Mutating a minibinder against a lumazine-binding protein

The target is a lumazine-binding protein from Rheinheimera.

Target sequence: MKSFVLSVALLFAFNSVPAKAQSTDAELVQQVIQSAYIDGFANLVDISAMERGFHPSFEVLRLKDGNVEKTPIAHWIAGAKKRVENAAGAAPQIIYTGKYLQLDVTGSVAVSKLEVYKSDKLAYTDYLSLYKFDEGWRIVSKVSHSH

Starting binder: DKEKKKILLKQMIIVLEEIRILMAEIEAVKNKIKEYPDKNTKKYKRILEKLEKKIEELREVYRKLRKELQKLQN

The predicted pose of the binder on its target:
């Protein structure tokens, strides 16, 4: 009888432990952008985060001389690897940070507007598009303004 | 607050430098495994596992510093 009462007390003690807060879709989208784009691509903290957060069909769409130039994710990943090789263990002189201005989620579609800073200087305004796939949110396109 | 931001940014740069050094070491070990597949492969794989554990520890330090910086930028 005493061990049964003790077991019930342990169940109530577990109920008083804060449960992990579940992230909203907006928070999950921001986390994907932060890990894959800012930490992965821009700061080169973990290039494999790019493979997890960018969809294989991802393209950067650049306006050039009245046309759209497309860069696929594979070229971005190769470029990130080359930036690491060229740095040859040198410290980065600049840290990139993101300021998230807008995030719209409708069902399995999202768009984010963010400002990207080189240290304290505004460098880019980016618009990122995402879909929610079975494995989670992934970035599928980017258009940008350079400042 | 402005001074705290500068300190955090400097700390993040230091951690990134260490991460970059480890990335280069990891690639060198992977190349050794490819070049000499029959010789000392278990030794190099064990070295690789240790380096990968160490770089992930530094990535966690980076993420903690980034979270602290985000609190100041809010």
């Amino acid at each position: 009888m005493k061990s049964f009462v003790l077991s019930v007390a342990l169940l109530f003690a577990f109920n008083s432990v804060p449960a992990k807060a579940q992230s909203t879709d907006a928070e999950l989208v921001q986390q994907v952008i932060q890990s894959a784009y800012i930490d992965g691509f821009a700061n080169l903290v973990d290039i494999s985060a790019m493979e997890r957060g960018f969809h294989p069909s991802f393209e950067v769409l650049r306006l050039k001389d009245g046309n759209v130039e497309k860069t696929p994710i594979a070229h971005w990943i190769a470029g990130a690897k080359k930036r690491v090789e060229n740095a040859a263990g040198a410290a980065p002189q600049i840290i990139y940070t993101g300021k998230y201005l807008q995030l719209d989620v409708t069902g399995s579609v999202a768009v984010s507007k963010l400002e990207v800073y080189k240290s304290d200087k505004l460098a880019y305004t980016d618009y990122l598009s995402l879909y929610k796939f079975d494995e989670g949110w992934r970035i599928v396109s980017k258009v940008s303004h350079s400042h | 607050d402005k001074e705290k931001k500068k300190i955090l940014l400097k700390q993040m740069i230091i951690v990134l430098e260490e991460i970059r050094i480890l990335m280069a070491e990891i690639e060198a070990v992977k190349n050794k495994i490819k070049e000499y597949p029959d010789k000392n492969t278990k030794k190099y794989k064990r070295i690789l596992e240790k380096l990968e554990k160490k770089i992930e520890e530094l990535r966690e330090v980076y993420r903690k510093l980034r979270k602290e910086l985000q609190k100041l930028q809010n």

All structures and binding outcomes here are predictions from modeled complexes, not measurements.

The first candidate changes L to T at position 8, in binder helix 1, and R to Q at 59, in helix 2. L8 makes no steady contact, while R59 hydrogen-bonds to the target's V45 backbone and salt-bridges to its D46. Predicted binding is worse than that of the starting design, our reference. Q59 keeps the hydrogen bond but, being neutral, loses the salt bridge, the likely cost.

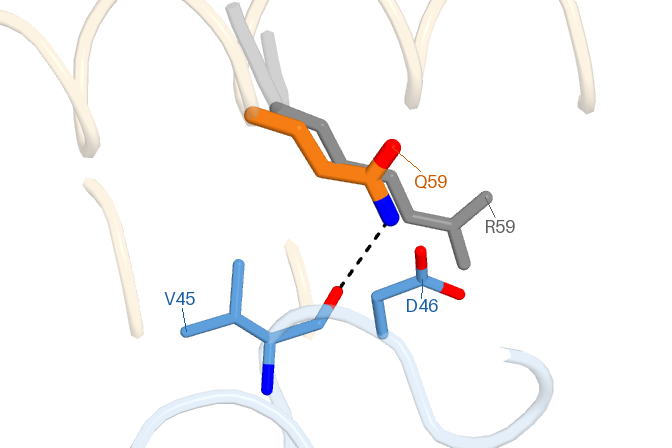
R to Q at 59 near target V45 and D46, with old side chains gray, new ones orange and target residues blue. Dashes in these pictures mark polar contacts in a single prediction; the text counts only contacts that most of the models share.

Next come M to F at position 12 and Y to L at 62. M12 rests on target I95; Y62, in helix 2, hydrogen-bonds to target D39 and N43 and lies against V45. This variant is predicted to bind far worse. No reliable pose emerges. Leucine cannot make tyrosine's hydrogen bonds, though F12 may share the blame.

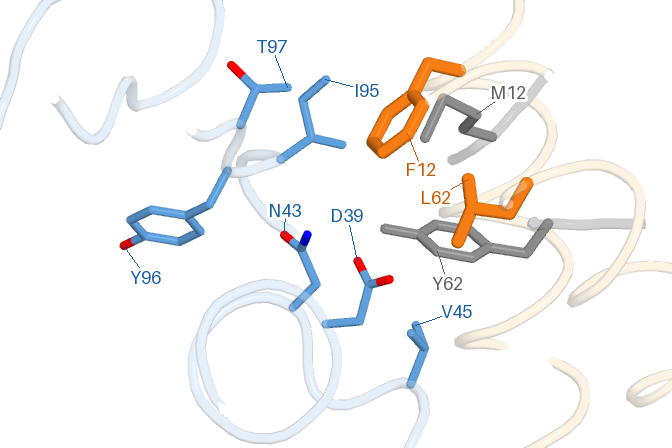
M to F at 12 and Y to L at 62, with target D39, N43, V45 and I95.

Now take Q to K at position 11 and M to Y at 23, both in helix 1. Q11 has no steady partner, and M23 sits against target I47 and V84. My read is a gain in predicted affinity. Y23 keeps that packing and hydrogen-bonds to the I47 backbone, a plausible explanation since K11 makes no lasting contact. This becomes the reference.

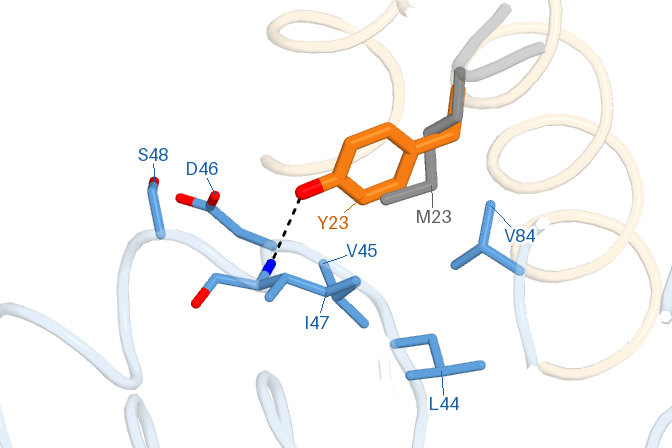
M to Y at 23, near target I47 and V84.

The next candidate pairs I to K at position 21, which is off the interface, with R to Q at 59, the partner of target D46. The way I see it, this is a predicted loss for binding. K21 finds no steady partner, the salt bridge goes again, and binder Y62 leaves target D39, suggesting a loosened helix 2.

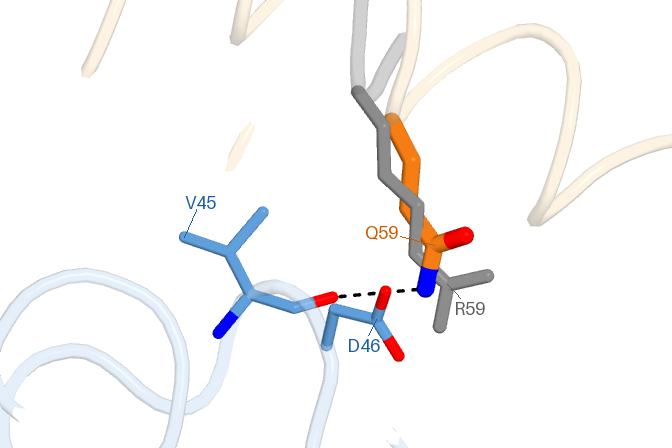
R to Q at 59, beside target V45 and D46.

R to Q at position 59 now accompanies L to M at 16, where the leucine lies against target N43, Q93 and I95. The calculations indicate that this disfavors complex formation. M16 trades Q93 for V45, but I suspect the missing D46 salt bridge, common to every Q59 candidate.

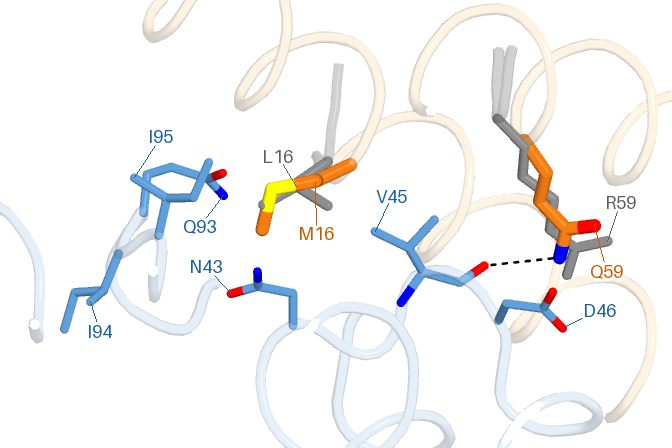
L to M at 16 and R to Q at 59, with target N43, V45, D46 and I95.

Then R goes to L at both positions 20 and 59. R20, in helix 1, touches target L44, V84 and A87 and hydrogen-bonds to Q93; R59 holds target V45 and D46. Predicted binding is severely impaired. Both leucines still pack, but neither side chain can hydrogen-bond. Binder R63 picks up target D46, apparently without compensating.

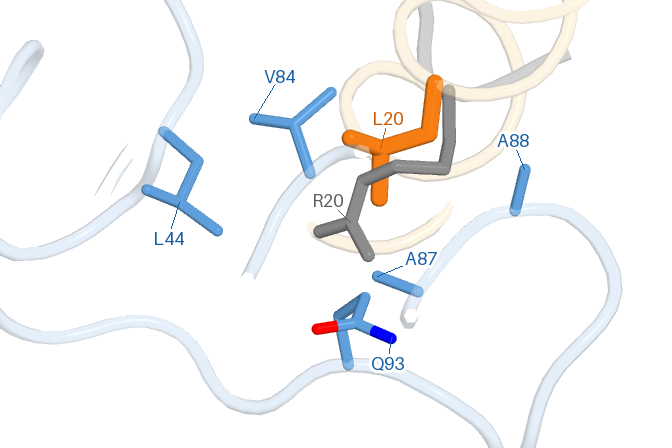
R to L at 20 near target V84 and Q93, with the old binder superposed on the new pose.

Another candidate has M to W at position 12 and E to H at 17, helix 1 residues touching target I95 and Q93, respectively. Modeled binding is far worse than the reference's. W12 extends to target T97, H17 engages the G89 to P92 stretch, and the binder shifts, pulling its L16 off target N43 and Q93. The new rings may fit only by displacing the helix.

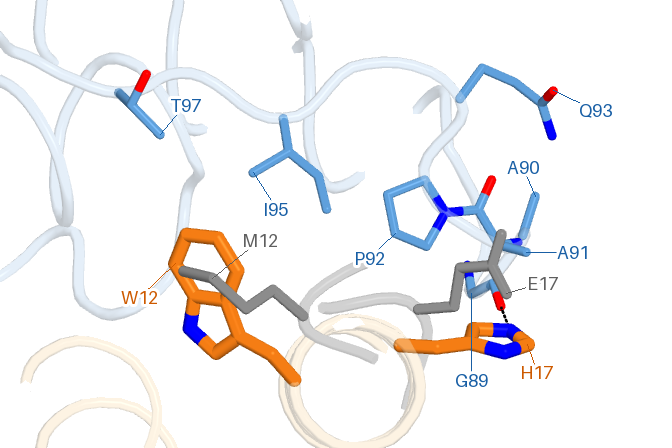
M to W at 12 and E to H at 17, with target G89 through Q93, I95 and T97.

Consider L to K at position 9 with L to M at 16. Both helix 1 leucines contact target I95, and L16 also meets N43 and Q93. This variant is predicted to bind better. M16 keeps the same partners, while K9 lays its aliphatic stem on I95 and salt-bridges to target D120. That charge pair may be the gain, even though binder Y23 loses its hydrogen bond. This is the new reference.

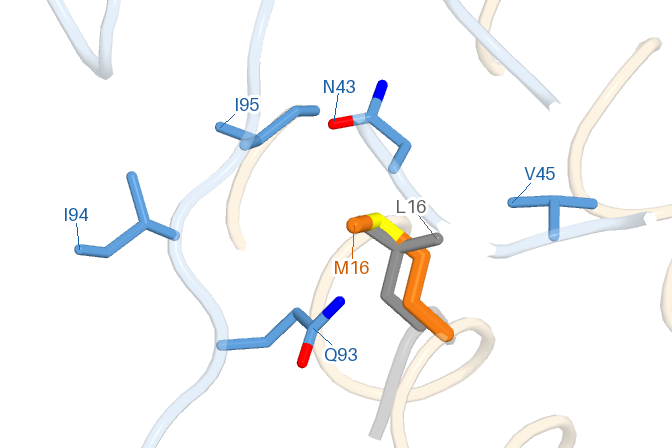
L to M at 16, among target N43, Q93 and I95.

Next are M to R at position 16, facing target N43, Q93 and I95, and Y to H at 62, facing target D39, N43 and V45. I read this as a large loss in predicted affinity. R16 turns to target V45 and the P92 and I94 backbone, while H62 retains only V45. Histidine is presumably too short for tyrosine's hydrogen bonds.

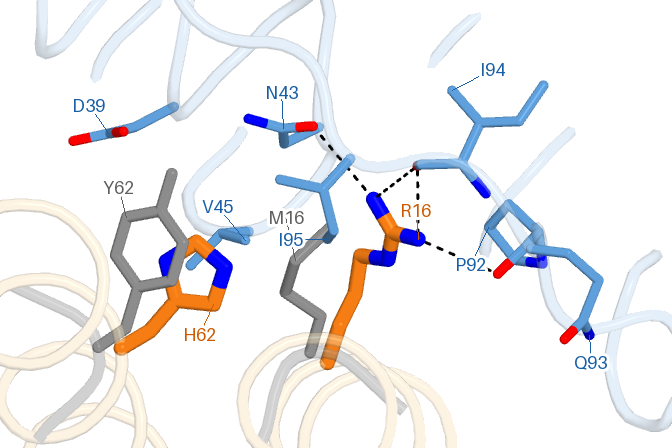
M to R at 16 and Y to H at 62, with target D39, N43, V45, P92 and I94.

In helix 2, Y to E at position 62 comes with L to F at 69. Y62 bonds to target D39 and N43, whereas L69 only grazes target T97. As I see it, the prediction is a heavy loss for binding. The model finds no convincing placement; a carboxylate facing D39 could well be repelled.

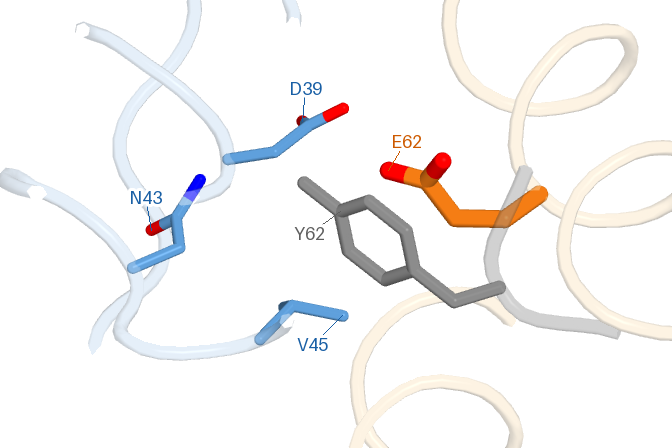
Y to E at 62, near target D39, N43 and V45.

The following mutations are M to H at position 16, on the target's I95 patch, and Y to I at 62, beside its D39 and N43. Complex formation is computed to be strongly disfavored. With no dependable pose, I can only infer that losing both flexible packing and a hydroxyl is too much.

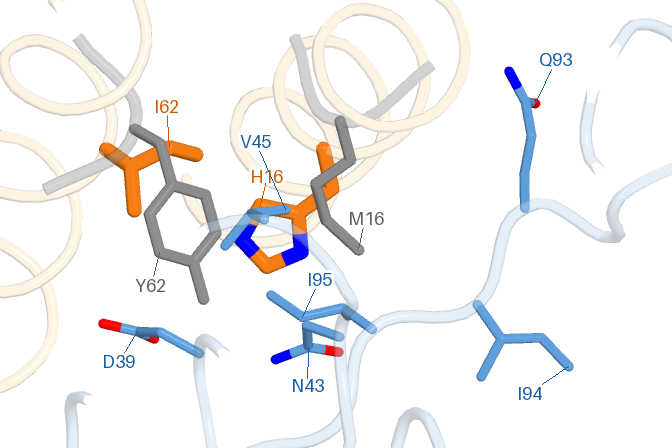
M to H at 16 and Y to I at 62, with target D39, N43, V45 and I95.

Now M becomes E at position 16, again by target I95, and R becomes M at 66. R66, in helix 2, leans on target Q34 and salt-bridges to D39. Binding is predicted to be badly impaired. The pose is uncertain, but the pair would put charge against a hydrophobic residue and remove a salt bridge.

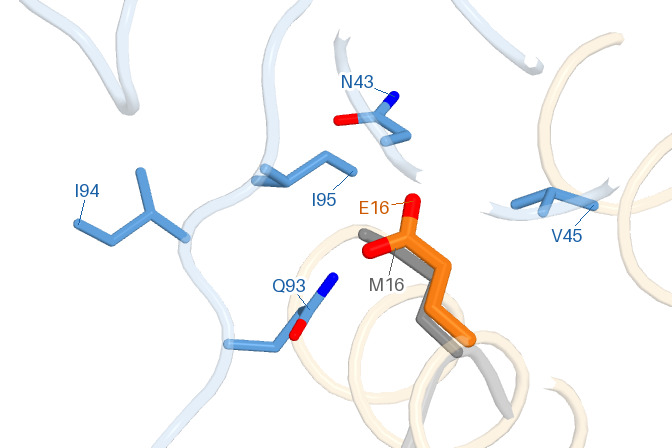
M to E at 16 near target N43, Q93 and I95, with the variant superposed on the reference pose.

Next, R to T at position 20 joins Y to I at 62. R20 lies along target V84, A87 and Q93, and Y62 spans target D39, N43 and V45. Predicted binding falls far below the reference's. T20 merely brushes the target's V84 to A88 helix, and I62 hardly reaches V45. Given the other position 62 candidates, I suspect the missing tyrosine.

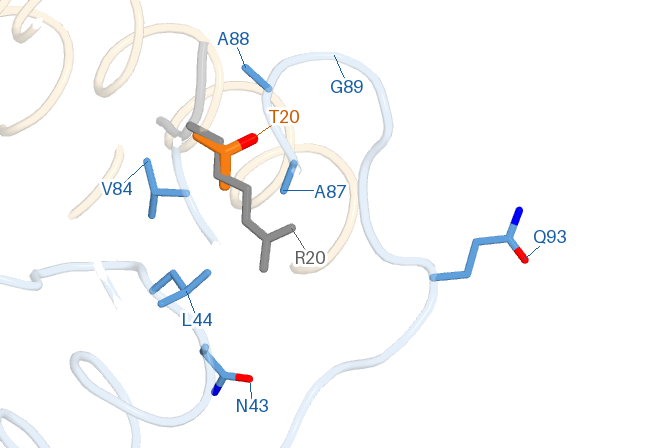
R to T at 20, near target V84, A87 and A88.

Then come K to L at position 9, which contacts target I95 and D120, and I to E at 19, where helix 1 meets target V45. The variant is expected to bind worse. The binder shifts, L9 touches target S119 and D120 without a salt bridge, and E19 sets a charge against V45. Either could be responsible.

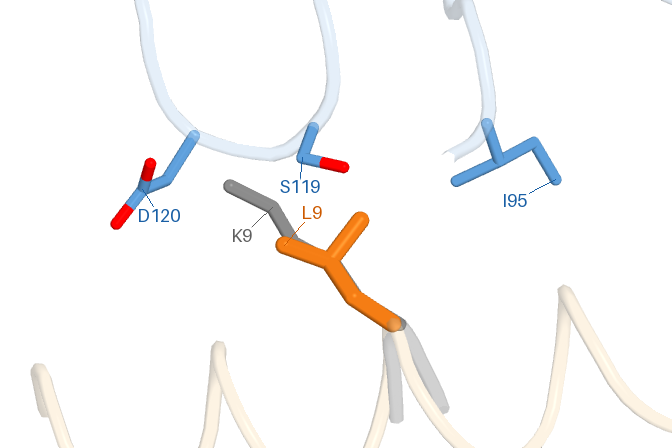
K to L at 9 near target I95, S119 and D120, with the old binder superposed on the new pose.

Another candidate takes R to A at position 20 and I to K at 21. R20 contacts target V84, A87 and Q93; I21 has no regular partner. My read is that predicted affinity rises. A20 touches just A87, K21 grazes target A88, and binder Y23 regains its hydrogen bond to target I47. Less bulk may let the helix settle, though the mutations cannot be separated. This becomes the reference.

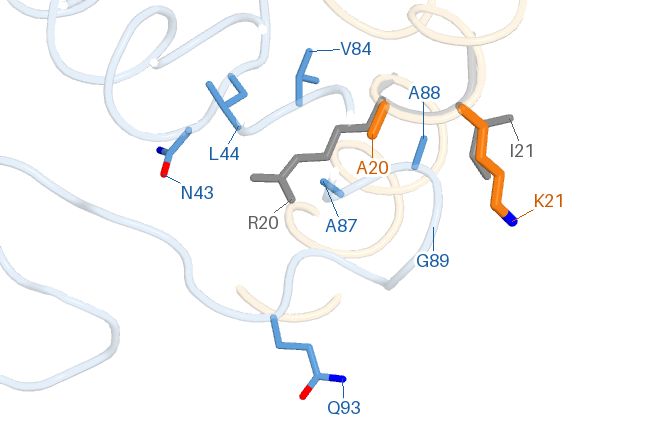
R to A at 20 and I to K at 21, near target V84, A87 and A88.

On this background, M to E at position 16 returns with R to M at 66. M16 contacts target N43 and I95, and R66 contacts target Q34 and D39. I see a large predicted loss for binding. The binder docks differently, with E16 salt-bridged to target K81 but near E51, and M66 against target F54 and P56. Presumably the original site no longer suits it.

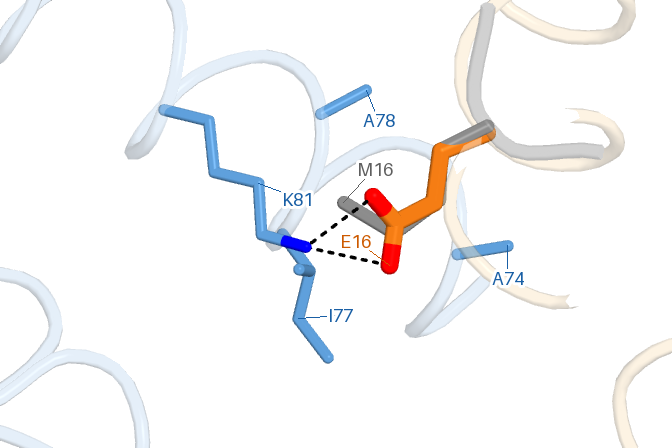
M to E at 16 near target I77, A78 and K81, with the old binder superposed on the new pose.

Now take A to R at position 20, against target A87, and Y to K at 23, against target I47 and V84. The calculations say this disfavors the complex. R20 hydrogen-bonds to target A91 and Q93, and K23 to the target's L44 backbone, but the I47 contact disappears and binder I19 leaves target V45. The added hydrogen bonds apparently cannot replace that packing.

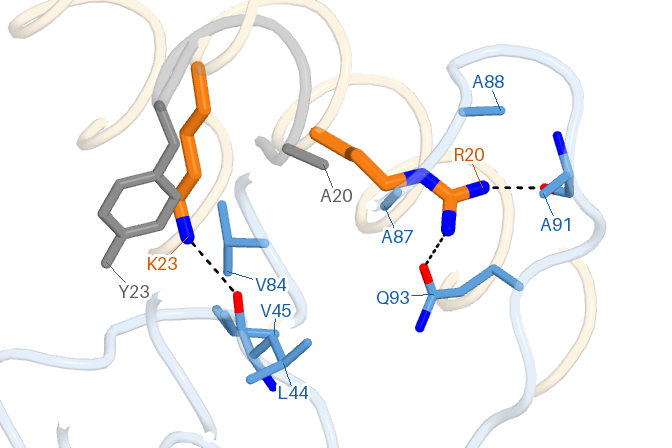
A to R at 20 and Y to K at 23, with target L44, V84, A91 and Q93.

The best design overall carries K9, K11, M16, A20, K21 and Y23. It is predicted to bind far better than the starting binder, with a confidently modeled interface.

Final binder: DKEKKKILKKKMIIVMEEIAKLYAEIEAVKNKIKEYPDKNTKKYKRILEKLEKKIEELREVYRKLRKELQKLQN

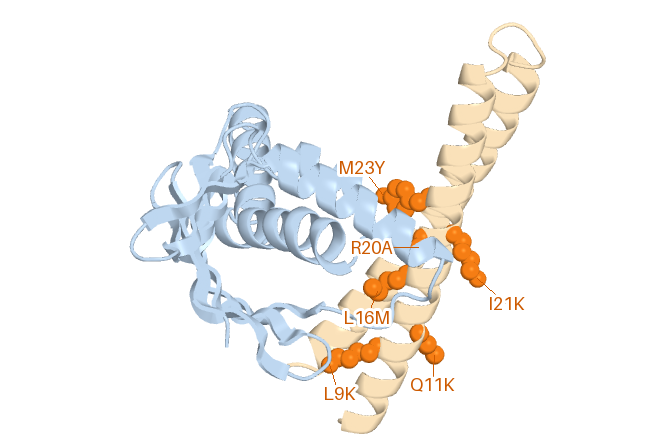
The final complex, with the target pale blue, the binder pale orange and mutated side chains as orange spheres.

The predictions favor a helix 1 that packs against the target's hydrophobic residues: binder M12, I13 and M16 on I95, I19 on V45, and Y23 on I47 and V84. Lysine suits position 9, where it reaches target D120, and alanine suffices at 20. From helix 2, they favor arginines at 59 and 66 for target D46 and D39, and tyrosine at 62 for target D39 and N43, with binder Q70 hydrogen-bonding to target Q34.

They argue against replacing R59, Y62 or R66, against aromatic rings at 12, against charge or histidine at 16, and against charge at 19 or 23. Since every mutation came with a partner, these preferences remain inferences, best supported at 59 and 62.